A nanobody against the protein component of ribonuclease P

The target is the protein component of ribonuclease P, the enzyme that trims precursor tRNAs, from Lentisphaerota.

Target sequence: MGRDPVQFGKATLKKEEKLCLHSEFDYVRCSGREFPGRLMLMVVAESPNPSGGIPRFGVICSRRFSGKAVIRNRARRLIKESFRLIKNNIRPCNVLFITRKALLGKKLLDVQKEMMYLLAKANFWIKND

Its site spans helices, strands and a basic loop, mixing exposed arginines with nonpolar side chains. The binder is a 119-residue nanobody, numbered sequentially rather than by an antibody scheme.

Starting design: QVQLQESGGGLVQAGGSLRLSCAASGITISDYAVAWYRQTPGKQRERIAIITTKGRINYVDSVKGRFTISRDDAKNTMYLQMNSLIPEDTAVYYCNLSSISEDDYDSFWGRGTQVTVSS

Modelled complex:
Amino acid sequence: MGRDPVQFGKATLKKEEKLCLHSEFDYVRCSGREFPGRLMLMVVAESPNPSGGIPRFGVICSRRFSGKAVIRNRARRLIKESFRLIKNNIRPCNVLFITRKALLGKKLLDVQKEMMYLLAKANFWIKND
Amino acid sequence: QVQLQESGGGLVQAGGSLRLSCAASGITISDYAVAWYRQTPGKQRERIAIITTKGRINYVDSVKGRFTISRDDAKNTMYLQMNSLIPEDTAVYYCNLSSISEDDYDSFWGRGTQVTVSS
Repeated sequence: MGRDPVQFGKATLKKEEKLCLHSEFDYVRCSGREFPGRLMLMVVAESPNPSGGIPRFGVICSRRFSGKAVIRNRARRLIKESFRLIKNNIRPCNVLFITRKALLGKKLLDVQKEMMYLLAKANFWIKND
Repeated sequence: QVQLQESGGGLVQAGGSLRLSCAASGITISDYAVAWYRQTPGKQRERIAIITTKGRINYVDSVKGRFTISRDDAKNTMYLQMNSLIPEDTAVYYCNLSSISEDDYDSFWGRGTQVTVSS
């Protein structure tokens, strides 16, 4: 099956697509539903802005995942790149990805596959065709 | 050495009430969101209530209007008042503390307390 990640449409990641404020993380934690996966825990909430929405994401990669910053930064990049490649097929939401130990050593395709699976399970995945 | 100890569980008849308590030691709860989860055999643990450090509260639909989460930061204790209990509320109930930031994620769990609602 393909070893390469799938890209859905134009995949430029914009600043407004990232959750940045503590209050935004707190909103998702409080209002969201949890979807545990093997590589990550996904917490997803409806967009707080009813009139317009894009999928927005945040990444949590704690010291319990790894004490080494370089390893944590790689994991964050994998999550970010996975989201970037599939975001055009995600309904408006605020979503938070919390890395799990099993993500260590995984590749972009592995992370992307689980992210798509979790989003579909949560009914936030838009099927093409 | 963070420890969370639930208490107040037990057997209760349908329509009855219970108040669960969770005492924290080795940690100051004021910096954490407080949540209650429950788990029935063969199912995944489900978060049923949360109260954040800023006082924002949310419940799942199945308990909304019947359960009330609260926190007493001065006593380092969190609570779940459970009214109008039904047999479907039978589960092990867990208290949880969590703190989330981009650089850190802490999550601590209690050992659980059994709640059994008989018809």

At the outset, the binder's CDR2 lies against target Asp26, Arg29 and Cys30. CDR3 covers target Phe25, Ile60 and Ile98 and forms salt bridges with Arg64 and Arg76. Every structure and binding effect described here is computed, not measured. Each trial mutates the template, the best design so far.

The first trial makes K54L in CDR2, where the lysine has no lasting contact with the target. The mutation improves predicted binding and enters the template. Leu54 rests against target His22, Ser23 and Asp26, and its backbone hydrogen-bonds to Asp26, as binder Thr52 and Thr53 now do too. Some contacts with target Arg29 and Cys30 lapse, but the leucine probably compensates by seating the loop on the helix.

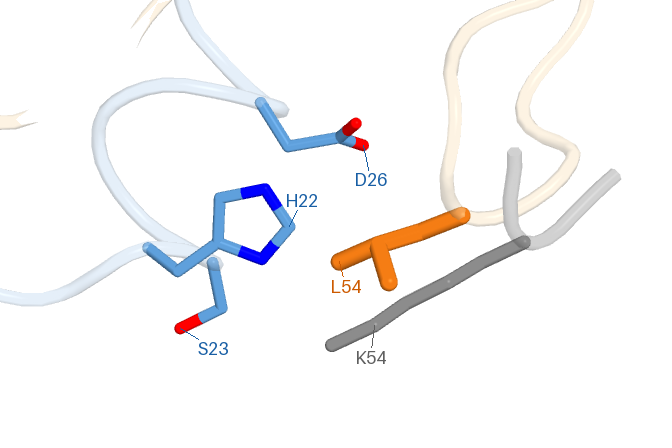
K54L, with the old side chain gray, the new one orange, and target His22, Ser23 and Asp26 blue. Each close-up shows one of several predicted models, with close polar atoms joined by dashes; some don't hold up in repeat predictions, and the text doesn't count them.

L54D replaces that leucine, lying against target His22, Ser23 and Asp26, with an acid. It is a large predicted loss for binding, and no reliable complex emerges. Lost nonpolar packing and repulsion from Asp26 are plausible causes.

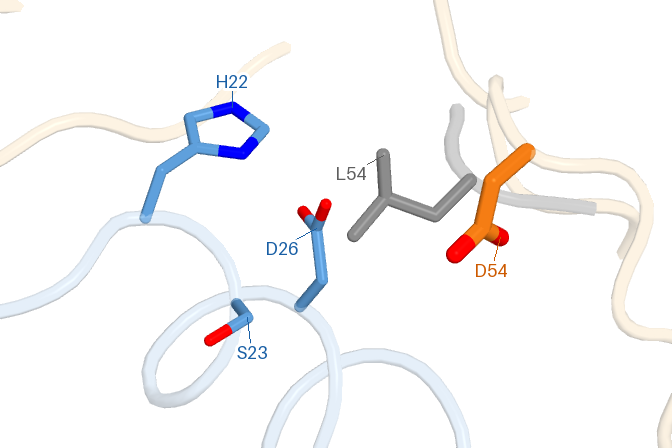
L54D beside target His22, Ser23 and Asp26.

S107N changes a CDR3 serine whose backbone hydrogen-bonds to target Arg64. It yields a binder predicted to be about equivalent to the template and is not kept. The asparagine only grazes Arg64, suggesting that the bond contributes little.

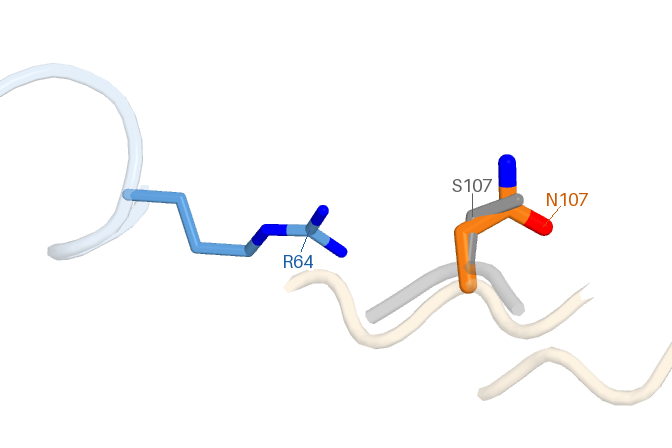
S107N beside target Arg64.

The next trial combines L54N, N58S, S98Q and Y105L. Besides Leu54 on the helix, these replace hydrogen-bond partners of target Cys30 and Arg29 and a tyrosine lying on target Ile98. The computed call is a large loss. No dependable pose is found, and although two packing side chains change, no single mutation can be blamed.

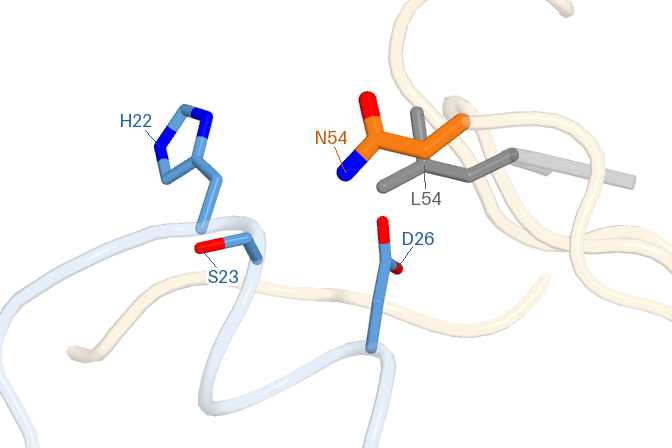
L54N beside target His22, Ser23 and Asp26.

L54P puts proline where leucine touches target His22, Ser23 and Asp26. This variant's predicted binding is weaker than the template's. Proline touches only Asp26, and binder positions 53 and 54 both lose their hydrogen bonds to it. The short ring and missing backbone NH probably account for this.

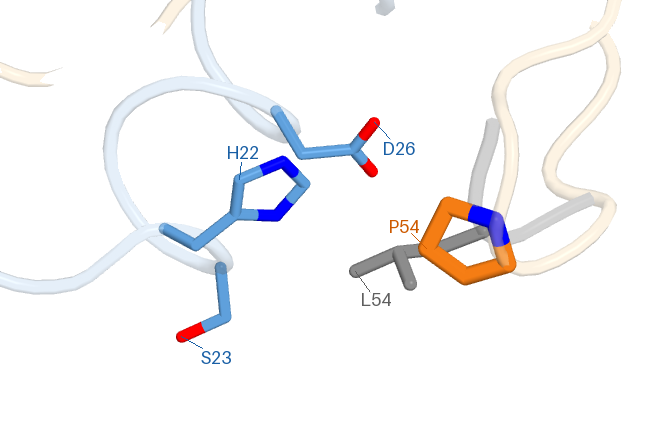
L54P beside target His22, Ser23 and Asp26.

F108R replaces a CDR3 phenylalanine that leans on target Arg64. Set against the template, the variant is a stronger predicted binder and takes its place. The new arginine puts positive charge near Arg64, which would ordinarily be unfavorable, so the contacts do not explain the gain.

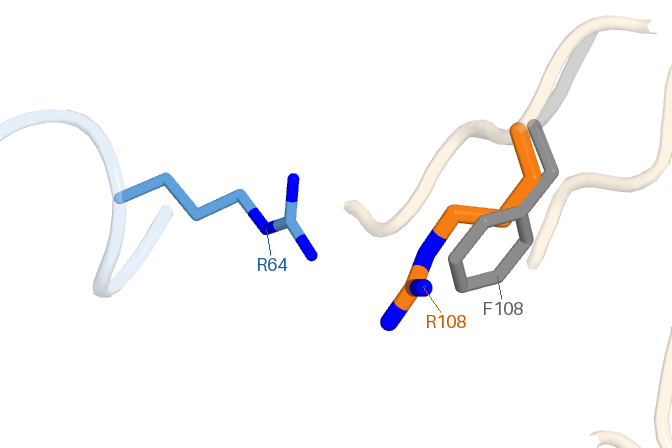
F108R beside target Arg64.

E102K reverses the charge of a CDR3 residue lying against target Phe25. It hardly moves predicted binding and is set aside. Lysine makes the same contact, so the ring probably engages the methylene groups common to both side chains.

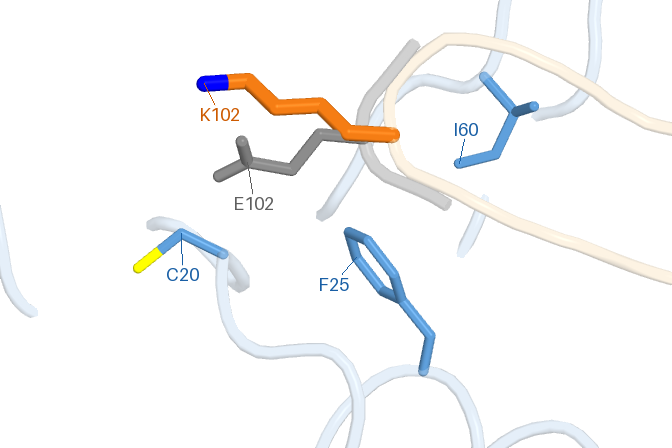
E102K beside target Cys20, Phe25 and Ile60.

N58H, N96Q, D103G and Y105F come together. Binder Asn58 hydrogen-bonds to the backbone of target Cys30, while the other old residues respectively brush target Arg29, brush Cys61 and Arg76, and cover Ile98. The set is a large predicted loss. The glutamine gains a hydrogen bond to Arg29 and the phenylalanine meets Ile60 and Ile98, but the histidine loses the Cys30 bond, the glycine makes only glancing contacts, and binder Glu102 leaves target Phe25. The missing bond and a more flexible CDR3 may both contribute.

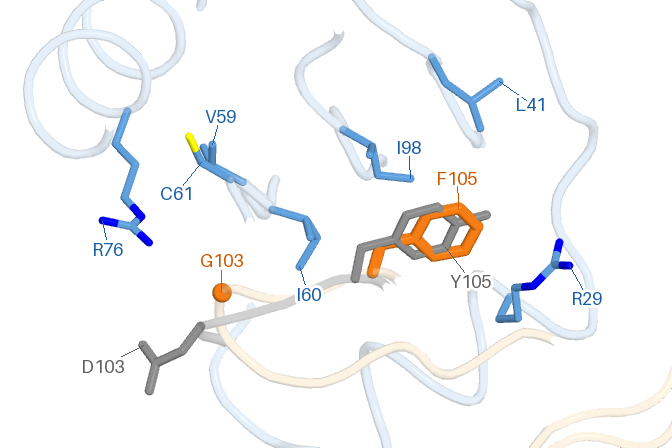
Y105F and D103G, with target residues including Ile60, Cys61, Arg76 and Ile98.

Another trial joins A33S, S98N, I100M and D104S. The CDR1 alanine has no steady partner, the serine hydrogen-bonds to target Arg29, the isoleucine touches target Ile60 and Ile98, and the aspartate bonds to the backbone of target Arg63. Together they yield a tighter predicted binder, the new template. Met100 reaches target Arg29, Ile60 and Leu96, binder Asn98 both bonds to and presses against Arg29, and the new serines touch only lightly. Binder Glu102 gains a backbone bond to target Cys61, and binder Asp103 a salt bridge to target Arg76. CDR3 seems better seated, though the credit cannot be divided.

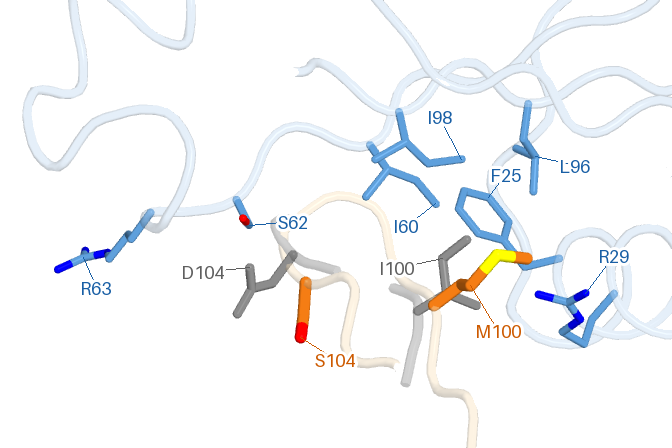
I100M and D104S, with target residues including Arg29, Ile60, Arg63 and Leu96.

D106E lengthens an acid that now only skims target Arg64. The computed call is essentially no change, and the template stands. The glutamate finds no steady partner, while target Arg76 trades its salt bridge with binder Asp103 for a bond to the backbone of binder Glu102, perhaps an even exchange.

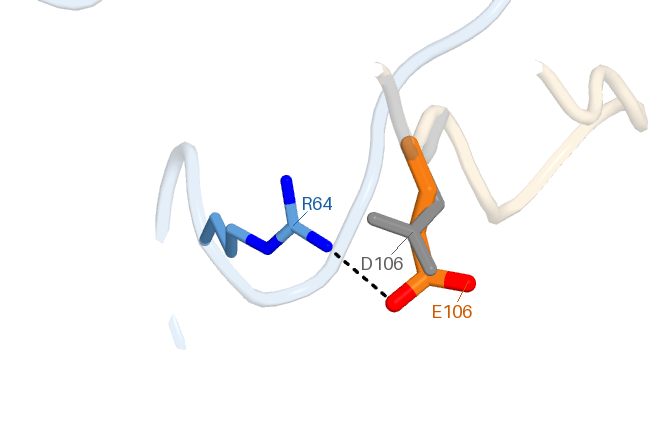
D106E beside target Arg64.

I50F, T52L, L54F and Y105L alter three CDR2 residues along the target helix, including a threonine bonded to target Asp26, and the tyrosine now on target Leu41 and Ile98. This variant's predicted binding is far weaker than the template's, with no trustworthy pose. Crowding in CDR2 or loss of the tyrosine ring could be responsible.

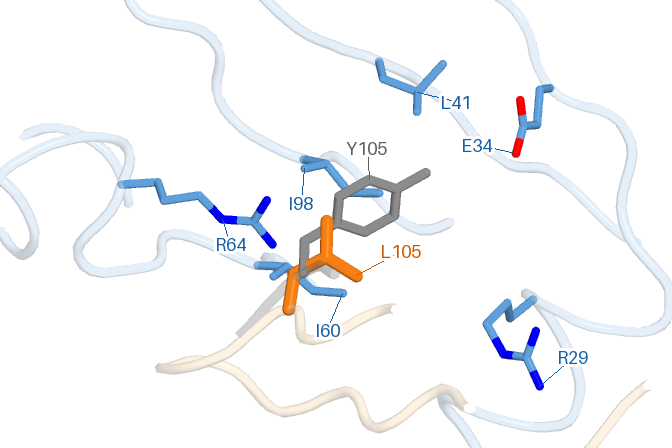
Y105L, with target residues including Leu41, Arg64 and Ile98.

Y105K changes only that tyrosine, which covers target Leu41 and Ile98 and bonds through its backbone to target Arg64. Compared with the template, the variant is a much weaker predicted binder. The lysine merely grazes target Ser62, and hydrogen bonds elsewhere to target Asp26 and Cys61 disappear. A charged side chain apparently suits this nonpolar patch poorly, and the disturbance spreads to CDR2.

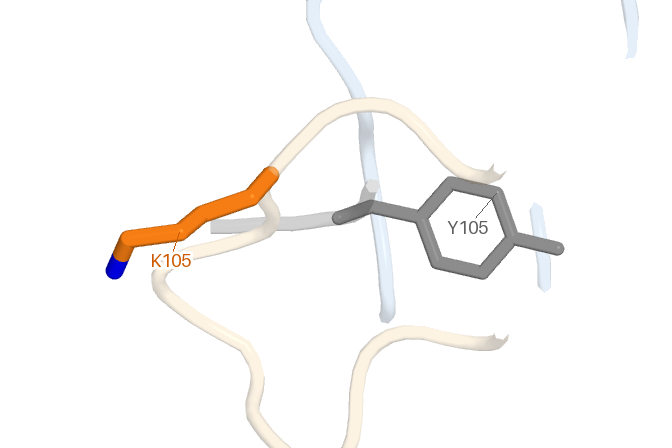
Y105K, with the old binder laid onto the new pose and no target residue drawn.

L54Y offers target His22, Ser23 and Asp26 an aromatic ring in place of leucine. The mutation impairs predicted binding. Tyrosine touches the same residues, but its backbone bond to Asp26 is absent, as are binder Thr53's bonds to target His22 and Asp26. The bulkier ring probably pushes the loop out of hydrogen-bonding position.

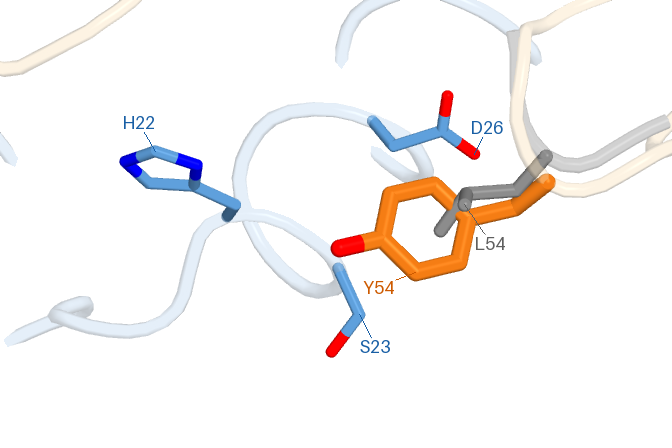
L54Y beside target His22, Ser23 and Asp26.

S99L, S101T, E102P and S107N all fall in CDR3. Binder Ser99 and Ser107 have no steady partners, Ser101 brushes target Phe25 and Ile60, and the glutamate lies on Phe25 while pairing backbones with target Cys61. The set is a predicted gain and is carried forward. Pro102 keeps both contacts and adds a backbone bond to target Arg76, while the other three gain none. Proline may stiffen the loop in its bound shape, but no variant isolates it.

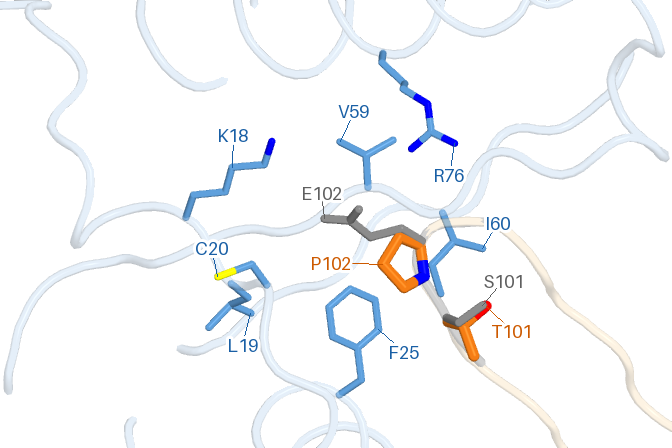
E102P and S101T, with target residues including Phe25, Ile60 and Arg76.

P102D, S104A, Y105T and D106Q replace that proline, a serine near target Ile60 and Ser62, the tyrosine on target Leu41 and Ile98, and an aspartate again salt-bridged to target Arg64. The computed call is a large loss. No credible pose remains, plausibly because loop rigidity, aromatic packing and a charge pair go at once.

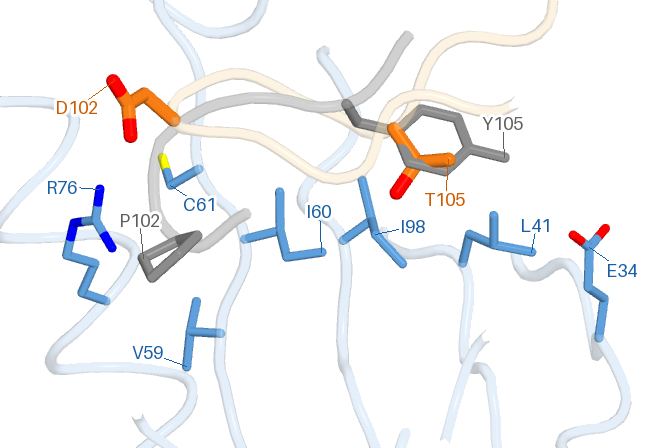
P102D and Y105T, laid onto the earlier design's pose, with target residues including Leu41, Cys61, Arg76 and Ile98.

L54G removes the side chain that meets target His22, Ser23 and Asp26. This variant's predicted binding is weaker than the template's. Glycine keeps the backbone bond to Asp26 but none of the packing, and binder Ser33 and Arg56 lose contacts with target Arg29 and Ser23, respectively. The backbone bond alone appears insufficient.

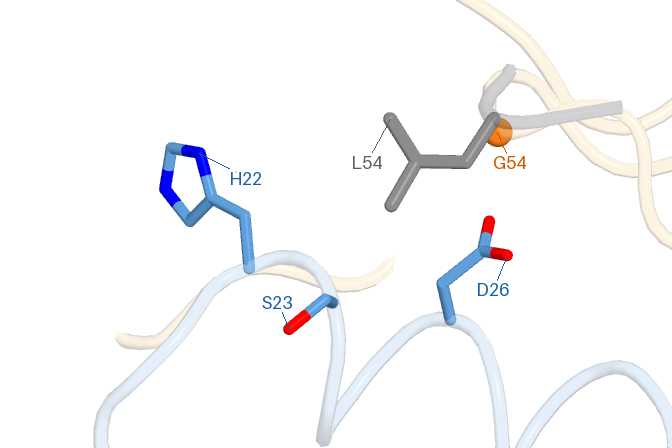
L54G beside target His22, Ser23 and Asp26.

The best design overall carries A33S, K54L, S98N, S99L, I100M, S101T, E102P, D104S, S107N and F108R. It is predicted to bind far better than the starting design, through a confidently modelled interface.

Final design: QVQLQESGGGLVQAGGSLRLSCAASGITISDYSVAWYRQTPGKQRERIAIITTLGRINYVDSVKGRFTISRDDAKNTMYLQMNSLIPEDTAVYYCNLNLMTPDSYDNRWGRGTQVTVSS

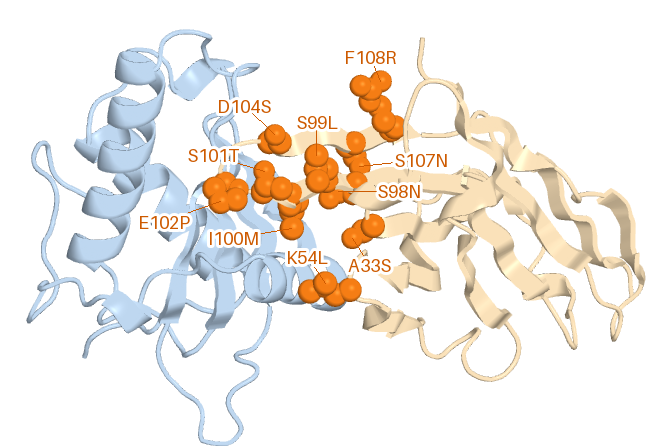
The final complex, with the target pale blue, the binder pale orange, and side chains that differ from the start as orange spheres.

The predictions favor a binder that holds this target in two places. On the helix, they favor leucine at binder position 54, which combines packing with a hydrogen-bond network to target Asp26 that includes binder Thr52 and Thr53. Binder Arg56 adds a salt bridge there, and binder Arg47 and Asn58 bond to the helix backbone. In CDR3, they favor aromatic Tyr105 over target Leu41 and Ile98. Less certainly, since these arrive in groups, they favor polar Asn98 at target Arg29, nonpolar Met100 at target Ile60 and Leu96, and rigid Pro102 at target Phe25. Acids at binder positions 103 and 106 pair with target arginines, though these bridges come and go.

The predictions disfavor lysine, glycine, proline, tyrosine and especially aspartate at binder position 54, and lysine at 105. Although the site is rich in arginine, fitted nonpolar contacts and intact hydrogen bonds appear a better guide than charge alone.